Scientist: The binder covers a surface of helices, loops and a short stretch of strand on a DinB superfamily protein from Spirosomataceae.

The target sequence is MRILEELERTSNEALKYFELPESEMSKNYGPEKWNIKQILVHLADAEAVLLERIKRTISEENPTVIGFDQDLWEEKLSYNTLPLELSKEIFVANRKSISFLAKEFYQKEGNRINTHNIVGVKTLKDEFDKVIWHSEGHLDQIKIALKS

The starting minibinder, 66 residues long, is MIFELFERFGLEDEKEEAERAYREQGPGAVNDRYAYALQRRLLRSDRRNEPAVQAALDRLDRIGNQ

Predicted structure:
Amino acid sequence: MRILEELERTSNEALKYFELPESEMSKNYGPEKWNIKQILVHLADAEAVLLERIKRTISEENPTVIGFDQDLWEEKLSYNTLPLELSKEIFVANRKSISFLAKEFYQKEGNRINTHNIVGVKTLKDEFDKVIWHSEGHLDQIKIALKS
Amino acid sequence: MIFELFERFGLEDEKEEAERAYREQGPGAVNDRYAYALQRRLLRSDRRNEPAVQAALDRLDRIGNQ
Repeated sequence: MRILEELERTSNEALKYFELPESEMSKNYGPEKWNIKQILVHLADAEAVLLERIKRTISEENPTVIGFDQDLWEEKLSYNTLPLELSKEIFVANRKSISFLAKEFYQKEGNRINTHNIVGVKTLKDEFDKVIWHSEGHLDQIKIALKS
Repeated sequence: MIFELFERFGLEDEKEEAERAYREQGPGAVNDRYAYALQRRLLRSDRRNEPAVQAALDRLDRIGNQ
């Protein structure tokens, strides 16, 4: 299944960046933009949010899911002070769960819906797809930062 | 806003898909998936360092994470 290949591909790329030397972590993808460490911690936290939405969309009838402010999370949780190894563990565990659920539910329950308080109605397939394109966007930011 | 950016950078197929998503799902859907698609195209472009492209990237960073 294509979704499983894309989940694995983006996970493997993210894991490569979690292993970068500390000297790379302060590089950012532009003036006043996030650095690599902030992006990686965000990838881990976003993965956990997406897993919870996926589980609720499978289990509940049209649950309301709530958006989060990524800049507020970065600021209030002080991302640059968090242990990166903890974020790596969170990312890996949550991606494994998402991949397992995609294998089981992506096709057969893909039309189940939720309602995001900002985006509106989304399907289960839309939530799984978001794991991919959201990861790809941030992985591209890391690639740019590495060339700085 | 985002539709003007698609036009400015010659991304007609993406614009048409985003317009359909807007009609069917509302502006939140456009600012979610399609803002990321545009960001990826701009980050990979040879024109990335142009001031107009950097301004678009800055705006798109604020839209796409919800």

What does that surface offer?

Colleague: The structures and binding effects here are all computed rather than measured. One target helix presents Lys130, aromatic Trp133 and His134, acidic Glu136 and Asp140, and hydrophobic Ile144. The binder's third helix lies along it, using Asp32, Tyr36, Arg40 and Leu43. Its fourth helix reaches target Lys33, in a loop, and a polar patch around target Gln70.

Scientist: The first trial changes binder glutamine 25 to arginine and glutamine 54 to serine. What happens?

Colleague: Predicted affinity is higher. Binder Gln54 has no steady partner, whereas Ser54 hydrogen bonds to target Lys33 through both backbone and side chain. Position 25 only trades a faint contact with target Val119 for one with Asp126. Serine looks the likelier contributor, though neither replacement is isolated. Both enter the parent, the best design so far, on which each trial builds.

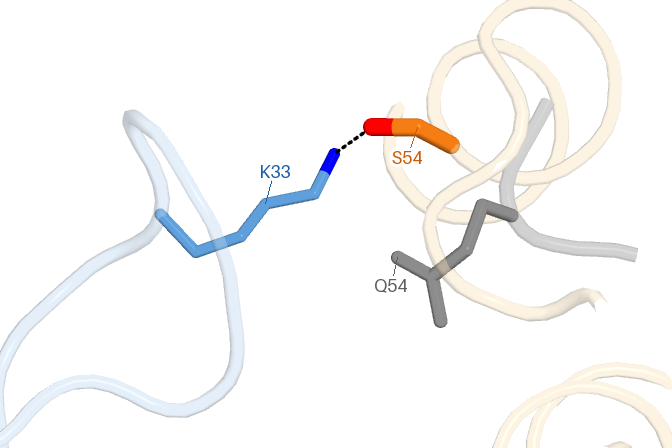
Glutamine 54 to serine beside target Lys33, with the old side chain gray, the new one orange and target residues blue. The close-ups each come from a single predicted structure, whose polar contacts are dashed; the description keeps to bonds found in a majority of the models.

Scientist: What about arginine 48 to alanine with serine 54 to alanine?

Colleague: That ranks far lower than the parent. Binder Arg48, in a loop, rests against target Ile144, and alanine loses that contact. Ala54 keeps the backbone hydrogen bond to target Lys33 but has no hydroxyl for the side-chain bond. This trial cannot separate the losses.

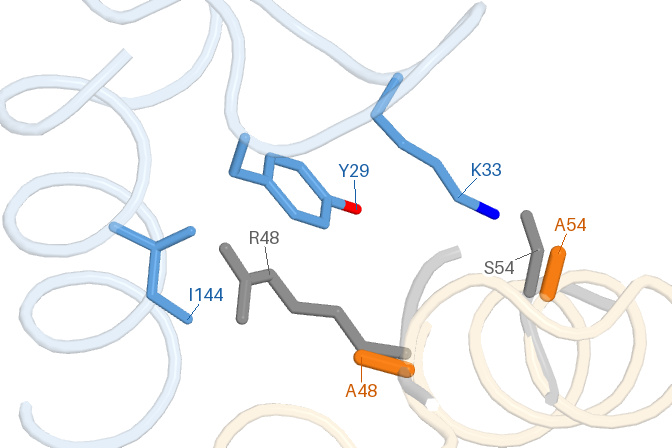
Serine 54 to alanine and arginine 48 to alanine, with target Tyr29, Lys33 and Ile144.

Scientist: And arginine 40 to glutamate with leucine 57 to alanine?

Colleague: The pair is expected to hurt greatly. Binder Arg40 forms salt bridges with target Glu136 and Asp140, while glutamate puts a negative charge beside Asp140. Turning attraction into repulsion is a plausible cause, although binder Leu57 also gives up a glancing contact with target Lys33.

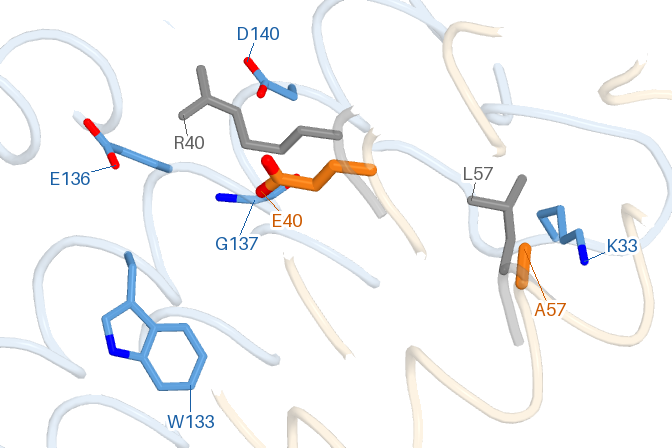
Arginine 40 to glutamate and leucine 57 to alanine, with target Lys33, Glu136 and Asp140.

Scientist: How do asparagine 49 to aspartate and glutamine 66 to leucine fare?

Colleague: Predicted affinity is much lower. The binder's loop residue 49 stops brushing target Gly30 and Pro31. At the binder's tip, Leu66 keeps the backbone hydrogen bonds to target Arg53 and His116, but lies against Phe68 and His134 instead of Ile118. The whole binder shifts, and its Arg44 loses a salt bridge to target Asp140, so the cost may be spread across the interface.

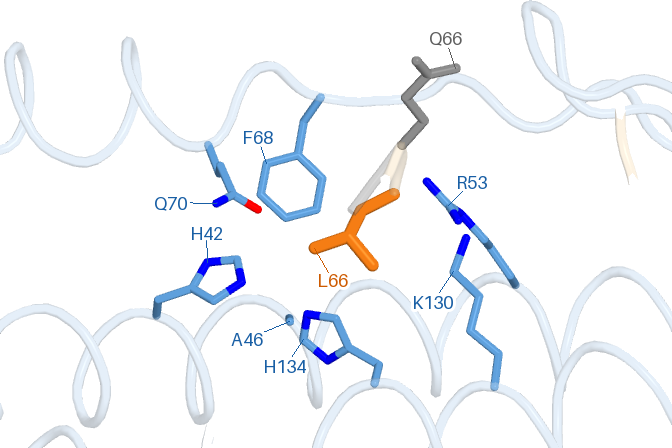
Glutamine 66 to leucine, with target Arg53, Phe68 and His134.

Scientist: What does glutamine 66 to leucine do alone?

Colleague: It ranks lower. The backbone bond to target His116 survives, but the bond to Arg53 and the contact with Ile118 go, and binder Ser54 lets go of target Lys33. Leucine may suit this partly polar site less well. The drop is smaller than with the pair, suggesting that binder Asp49 adds harm there.

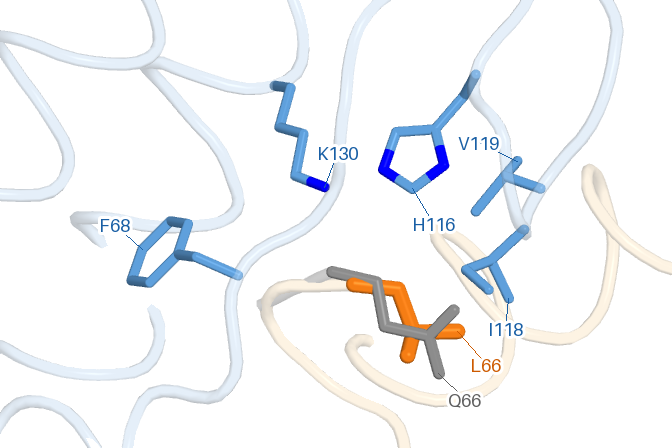
Glutamine 66 to leucine, with target Phe68, His116 and Ile118.

Scientist: Suppose we change arginine 48 to tryptophan and glycine 64 to alanine.

Colleague: That is expected to hurt. Binder Trp48 still meets target Ile144, and binder Ala64 retains the backbone hydrogen bond to target Lys130. Elsewhere, binder Arg44 comes near the similarly charged target Lys143, but the contacts at the replaced positions don't explain the decline.

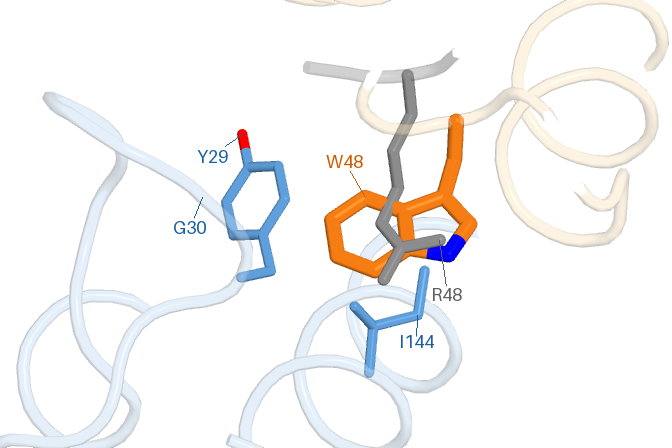
Arginine 48 to tryptophan, with target Tyr29, Gly30 and Ile144.

Scientist: What follows from aspartate 58 to valine?

Colleague: Predicted affinity is far lower. Asp58, on the binder's fourth helix, makes a salt bridge with target Lys33. Valine only grazes that lysine, and binder Ser54 loses its side-chain bond to it too. The lysine's charged tip probably needs a polar partner here, which a hydrocarbon cannot supply.

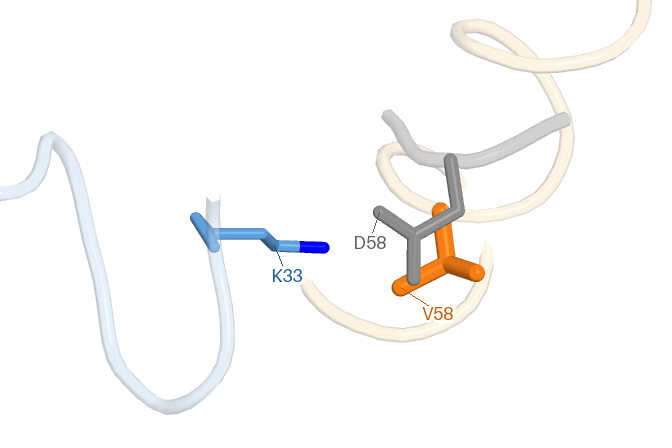
Aspartate 58 to valine, with target Lys33.

Scientist: And arginine 33 to tryptophan together with arginine 40 to glycine?

Colleague: The design ranks lower. Binder Trp33 lies against target Trp133, as the arginine does. Binder Gly40, however, has no side chain to reach target Glu136 and Asp140, and binder Arg44 also loses its bridge to Asp140. Lost charge pairing may be responsible, and glycine can also loosen a helix, though the tryptophan's share is unknown.

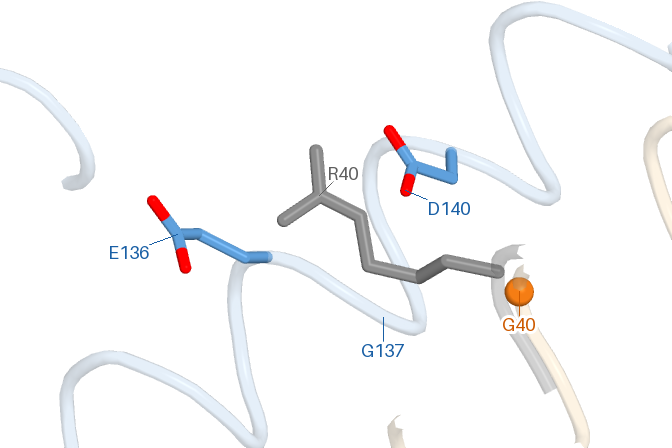
Arginine 40 to glycine, with target Glu136, Gly137 and Asp140.

Scientist: How about glutamine 39 to methionine?

Colleague: This replacement is expected to help. Gln39, on the binder's third helix, only skims target Gly137 and Gln141 in the parent. Methionine settles against Gly137, as does binder Tyr36. A glycine leaves a shallow hollow on a helix, and a flexible nonpolar side chain plausibly fills it better. Met39 joins the parent.

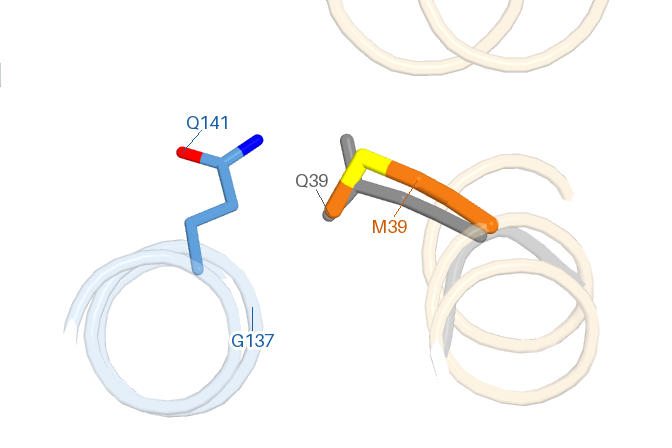
Glutamine 39 to methionine, with target Gly137 and Gln141.

Scientist: What comes of leucine 11 to phenylalanine, arginine 48 to alanine and alanine 52 to glutamate?

Colleague: Predicted affinity is essentially unchanged, so the parent stays. Binder positions 11 and 52 have no lasting target contact before or after. Target Ile144 loses touch with both binder residue 48 and Leu43. Unless the other replacements compensate, Arg48 is dispensable, which points toward the loss of Ser54 as the trouble in the earlier double alanine trial.

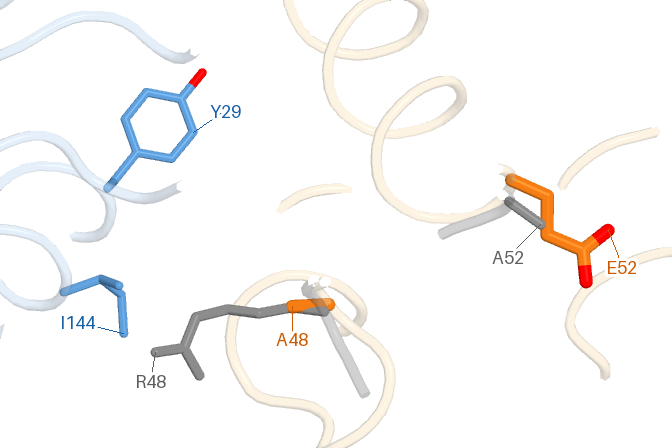
Arginine 48 to alanine and alanine 52 to glutamate, with target Tyr29 and Ile144.

Scientist: And asparagine 49 to aspartate with asparagine 65 to serine?

Colleague: They rank much lower. Binder Asn65, on the fourth helix, hydrogen bonds to target His42, Gln70, His134 and His138. An amide can both donate and accept hydrogen bonds, and the shorter serine merely rests against Gln70. That lost network is a likely cost, but binder Asp49 also leaves target Pro31, and both trials containing it fall steeply.

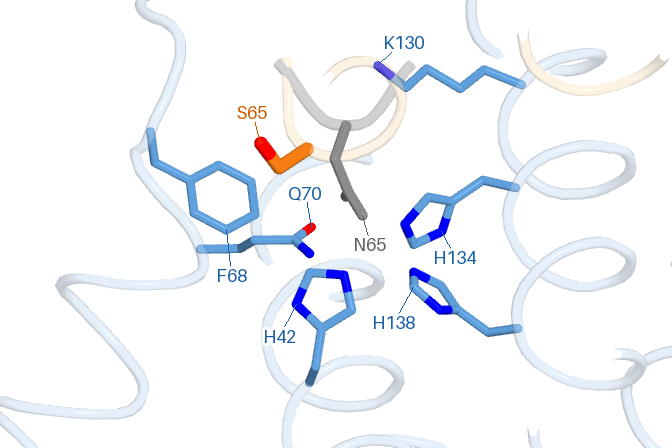
Asparagine 65 to serine, with target His42, Gln70, His134 and His138.

Scientist: What about alanine 21 to valine, alanine 52 to glutamate and leucine 60 to alanine?

Colleague: Together they give higher predicted affinity. None of these positions, on the binder's second and fourth helices, steadily touches the target in either form. Elsewhere, binder Asn31 gains contact with target Val119, and binder Tyr36 trades target Gly137 for Lys130. The helices may settle differently, but the contacts offer no clear explanation. All three replacements pass into the parent.

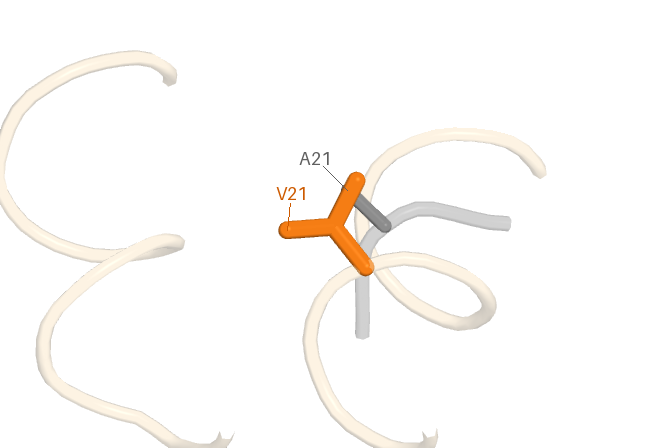
Alanine 21 to valine, with no target residue near enough to be drawn.

Scientist: How does arginine 33 to glycine fare?

Colleague: It ranks lower. Binder Arg33 lies against target Trp133, and glycine hardly reaches the ring. Arginine's long chain and flat charged end suit an aromatic surface, so the cost may be lost coverage, perhaps with a less stable third helix.

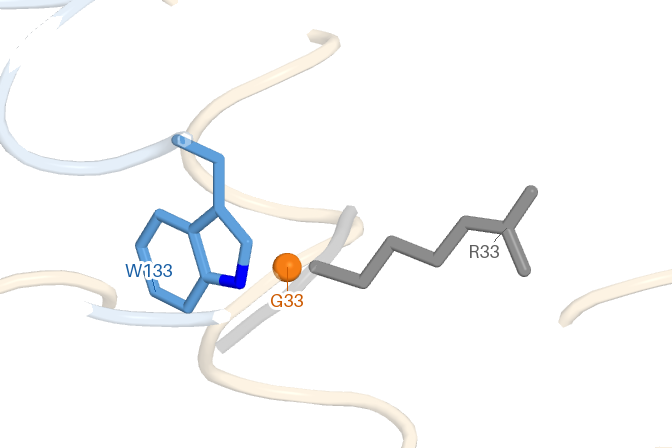
Arginine 33 to glycine, with target Trp133.

Scientist: And aspartate 58 to threonine?

Colleague: It ranks about level with the parent and is not carried forward. The salt bridge to target Lys33 becomes a hydrogen bond. Threonine is shaped much like valine but carries a hydroxyl, so the contrast between them, although in different parents, suggests that polarity matters more here than a full charge.

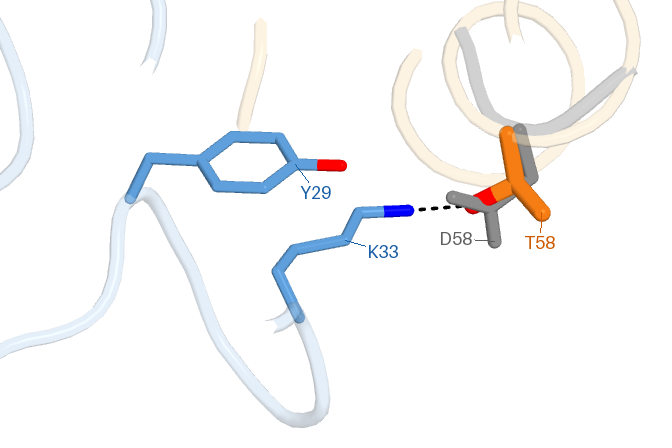
Aspartate 58 to threonine, with target Tyr29 and Lys33.

Scientist: Suppose we change glycine 28 to glutamine and arginine 40 to tyrosine.

Colleague: Predicted affinity is much lower. Binder Gly28 makes a backbone-to-backbone hydrogen bond with target Val119, which glutamine exchanges for packing against Val119 and Gly120. Binder Tyr40 covers target Glu136, Gly137 and Asp140 and bonds to the Gly137 backbone, but forms no salt bridges. Added packing apparently cannot replace these polar interactions, though either replacement could dominate.

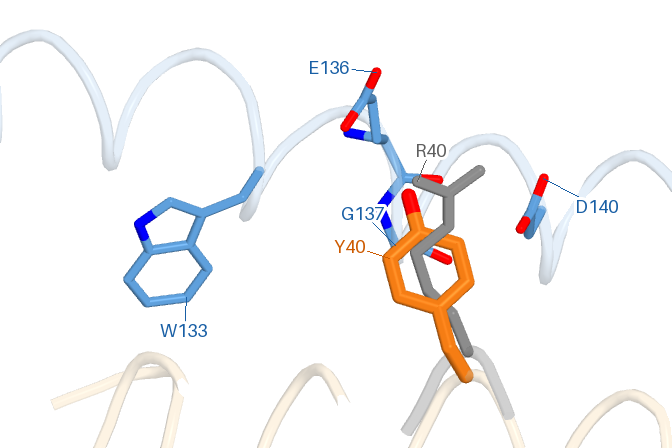
Arginine 40 to tyrosine, with target Trp133, Glu136, Gly137 and Asp140.

Scientist: What does leucine 43 to glutamate do?

Colleague: It is expected to hurt badly. Binder Leu43 nestles among target Tyr29, Asp140, Gln141 and Ile144. Glutamate keeps Tyr29 and Gln141, even hydrogen bonding to the latter, but loses Asp140 and Ile144. A partly buried negative charge near an acidic residue probably costs more than the new bond returns.

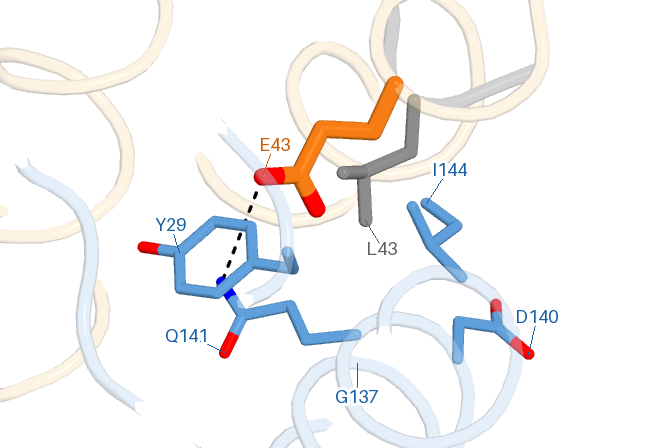
Leucine 43 to glutamate, with target Tyr29, Asp140, Gln141 and Ile144.

Scientist: How about arginine 48 to methionine with aspartate 61 to glutamine?

Colleague: Predicted affinity hardly moves, and the parent is retained. Binder Met48 leaves target Ile144 and just brushes Tyr29. Binder Gln61 preserves the aspartate's hydrogen bonds to target Gln70 and Gln141, bonds to Tyr29 as well, and presses against Gln70 and His138. Meanwhile binder Asn65 loses its packing on target Gln70 and its bond to His134, so gains and losses may cancel.

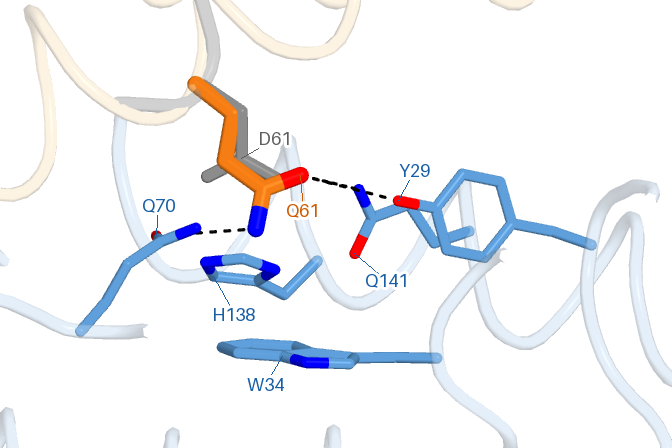
Aspartate 61 to glutamine, with target Tyr29, Gln70, His138 and Gln141.

Scientist: And arginine 25 to lysine, aspartate 32 to serine and serine 54 to glutamate?

Colleague: That combination ranks far lower. In this parent, binder Arg25 forms a salt bridge with target Asp126, which lysine fails to keep. Binder Ser32 still touches target Lys130 and Trp133 but lacks the aspartate's bridges to Lys122 and Lys130. Binder Glu54 leans on target Lys33 without serine's hydrogen bonds, despite its complementary charge. Each replacement removes a polar interaction, so any could contribute.

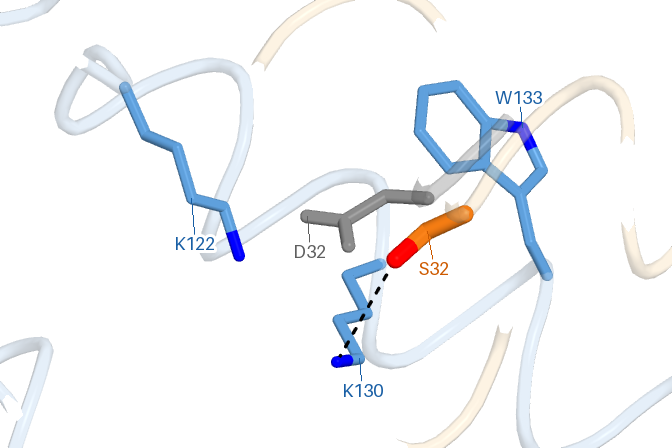
Aspartate 32 to serine, with target Lys122, Lys130 and Trp133.

Scientist: What happens with leucine 43 to tyrosine?

Colleague: Predicted affinity is far lower. Tyrosine keeps contact with target Tyr29, Gln141 and Ile144 and adds a hydrogen bond to Gln141, but loses Asp140. Nearby, binder Met39 comes off target Gln141 and binder Arg40 off target Gly137. The ring may be too bulky. With the glutamate result, this suggests a site suited to a moderately sized nonpolar side chain.

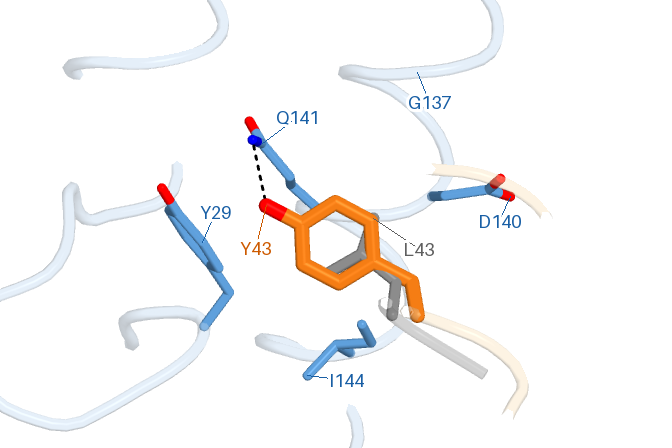
Leucine 43 to tyrosine, with target Tyr29, Gly137, Asp140, Gln141 and Ile144.

Scientist: Where does that leave the design?

Colleague: The best overall is the current parent, which ranks far higher than the start and has a confidently predicted interface. It carries glutamine 25 to arginine, glutamine 54 to serine, glutamine 39 to methionine, alanine 21 to valine, alanine 52 to glutamate and leucine 60 to alanine.

Its sequence is MIFELFERFGLEDEKEEAERVYRERGPGAVNDRYAYALMRRLLRSDRRNEPEVSAALDRADRIGNQ

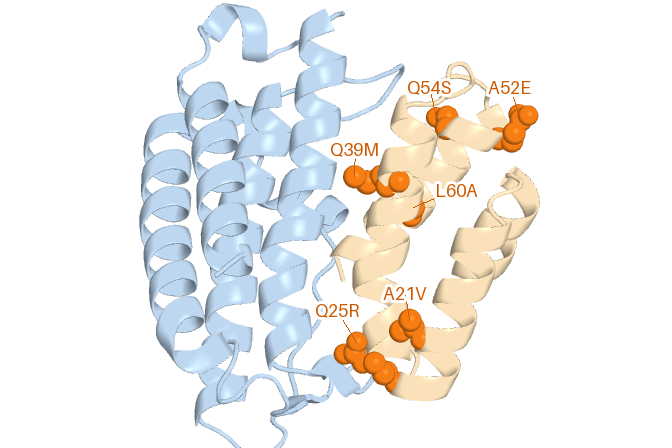
The whole final complex, with the target pale blue, the binder pale orange and the side chains that differ from the start as orange spheres.

Scientist: So what does this target want from a binder?

Colleague: Along the binder's third helix, the predictions favor nonpolar packing flanked by matching charges. Single replacements support Met39 over target Gly137, Leu43 between target Tyr29 and Ile144, and a substantial side chain such as Arg33 against target Trp133. Combined replacements point, less firmly, to a positive Arg40 facing target Glu136 and Asp140, a negative Asp32 facing target Lys122 and Lys130, and a small Gly28 beside target Val119. The same caution applies to the second helix's Arg25, near target Asp126.

Along the fourth helix and tip, they favor polar side chains: Ser54 and either Asp58 or Thr58 for target Lys33, Asn65 for target Gln70 and the surrounding histidines, and glutamine over leucine at binder position 66. In the binder's loop, position 48 seems more tolerant, while Asn49 is safer left neutral. The predictions argue against glutamate or tyrosine at binder position 43, valine at 58, glycine at 33 and giving up the positive charge at 40, even where the replacement brings a new hydrogen bond.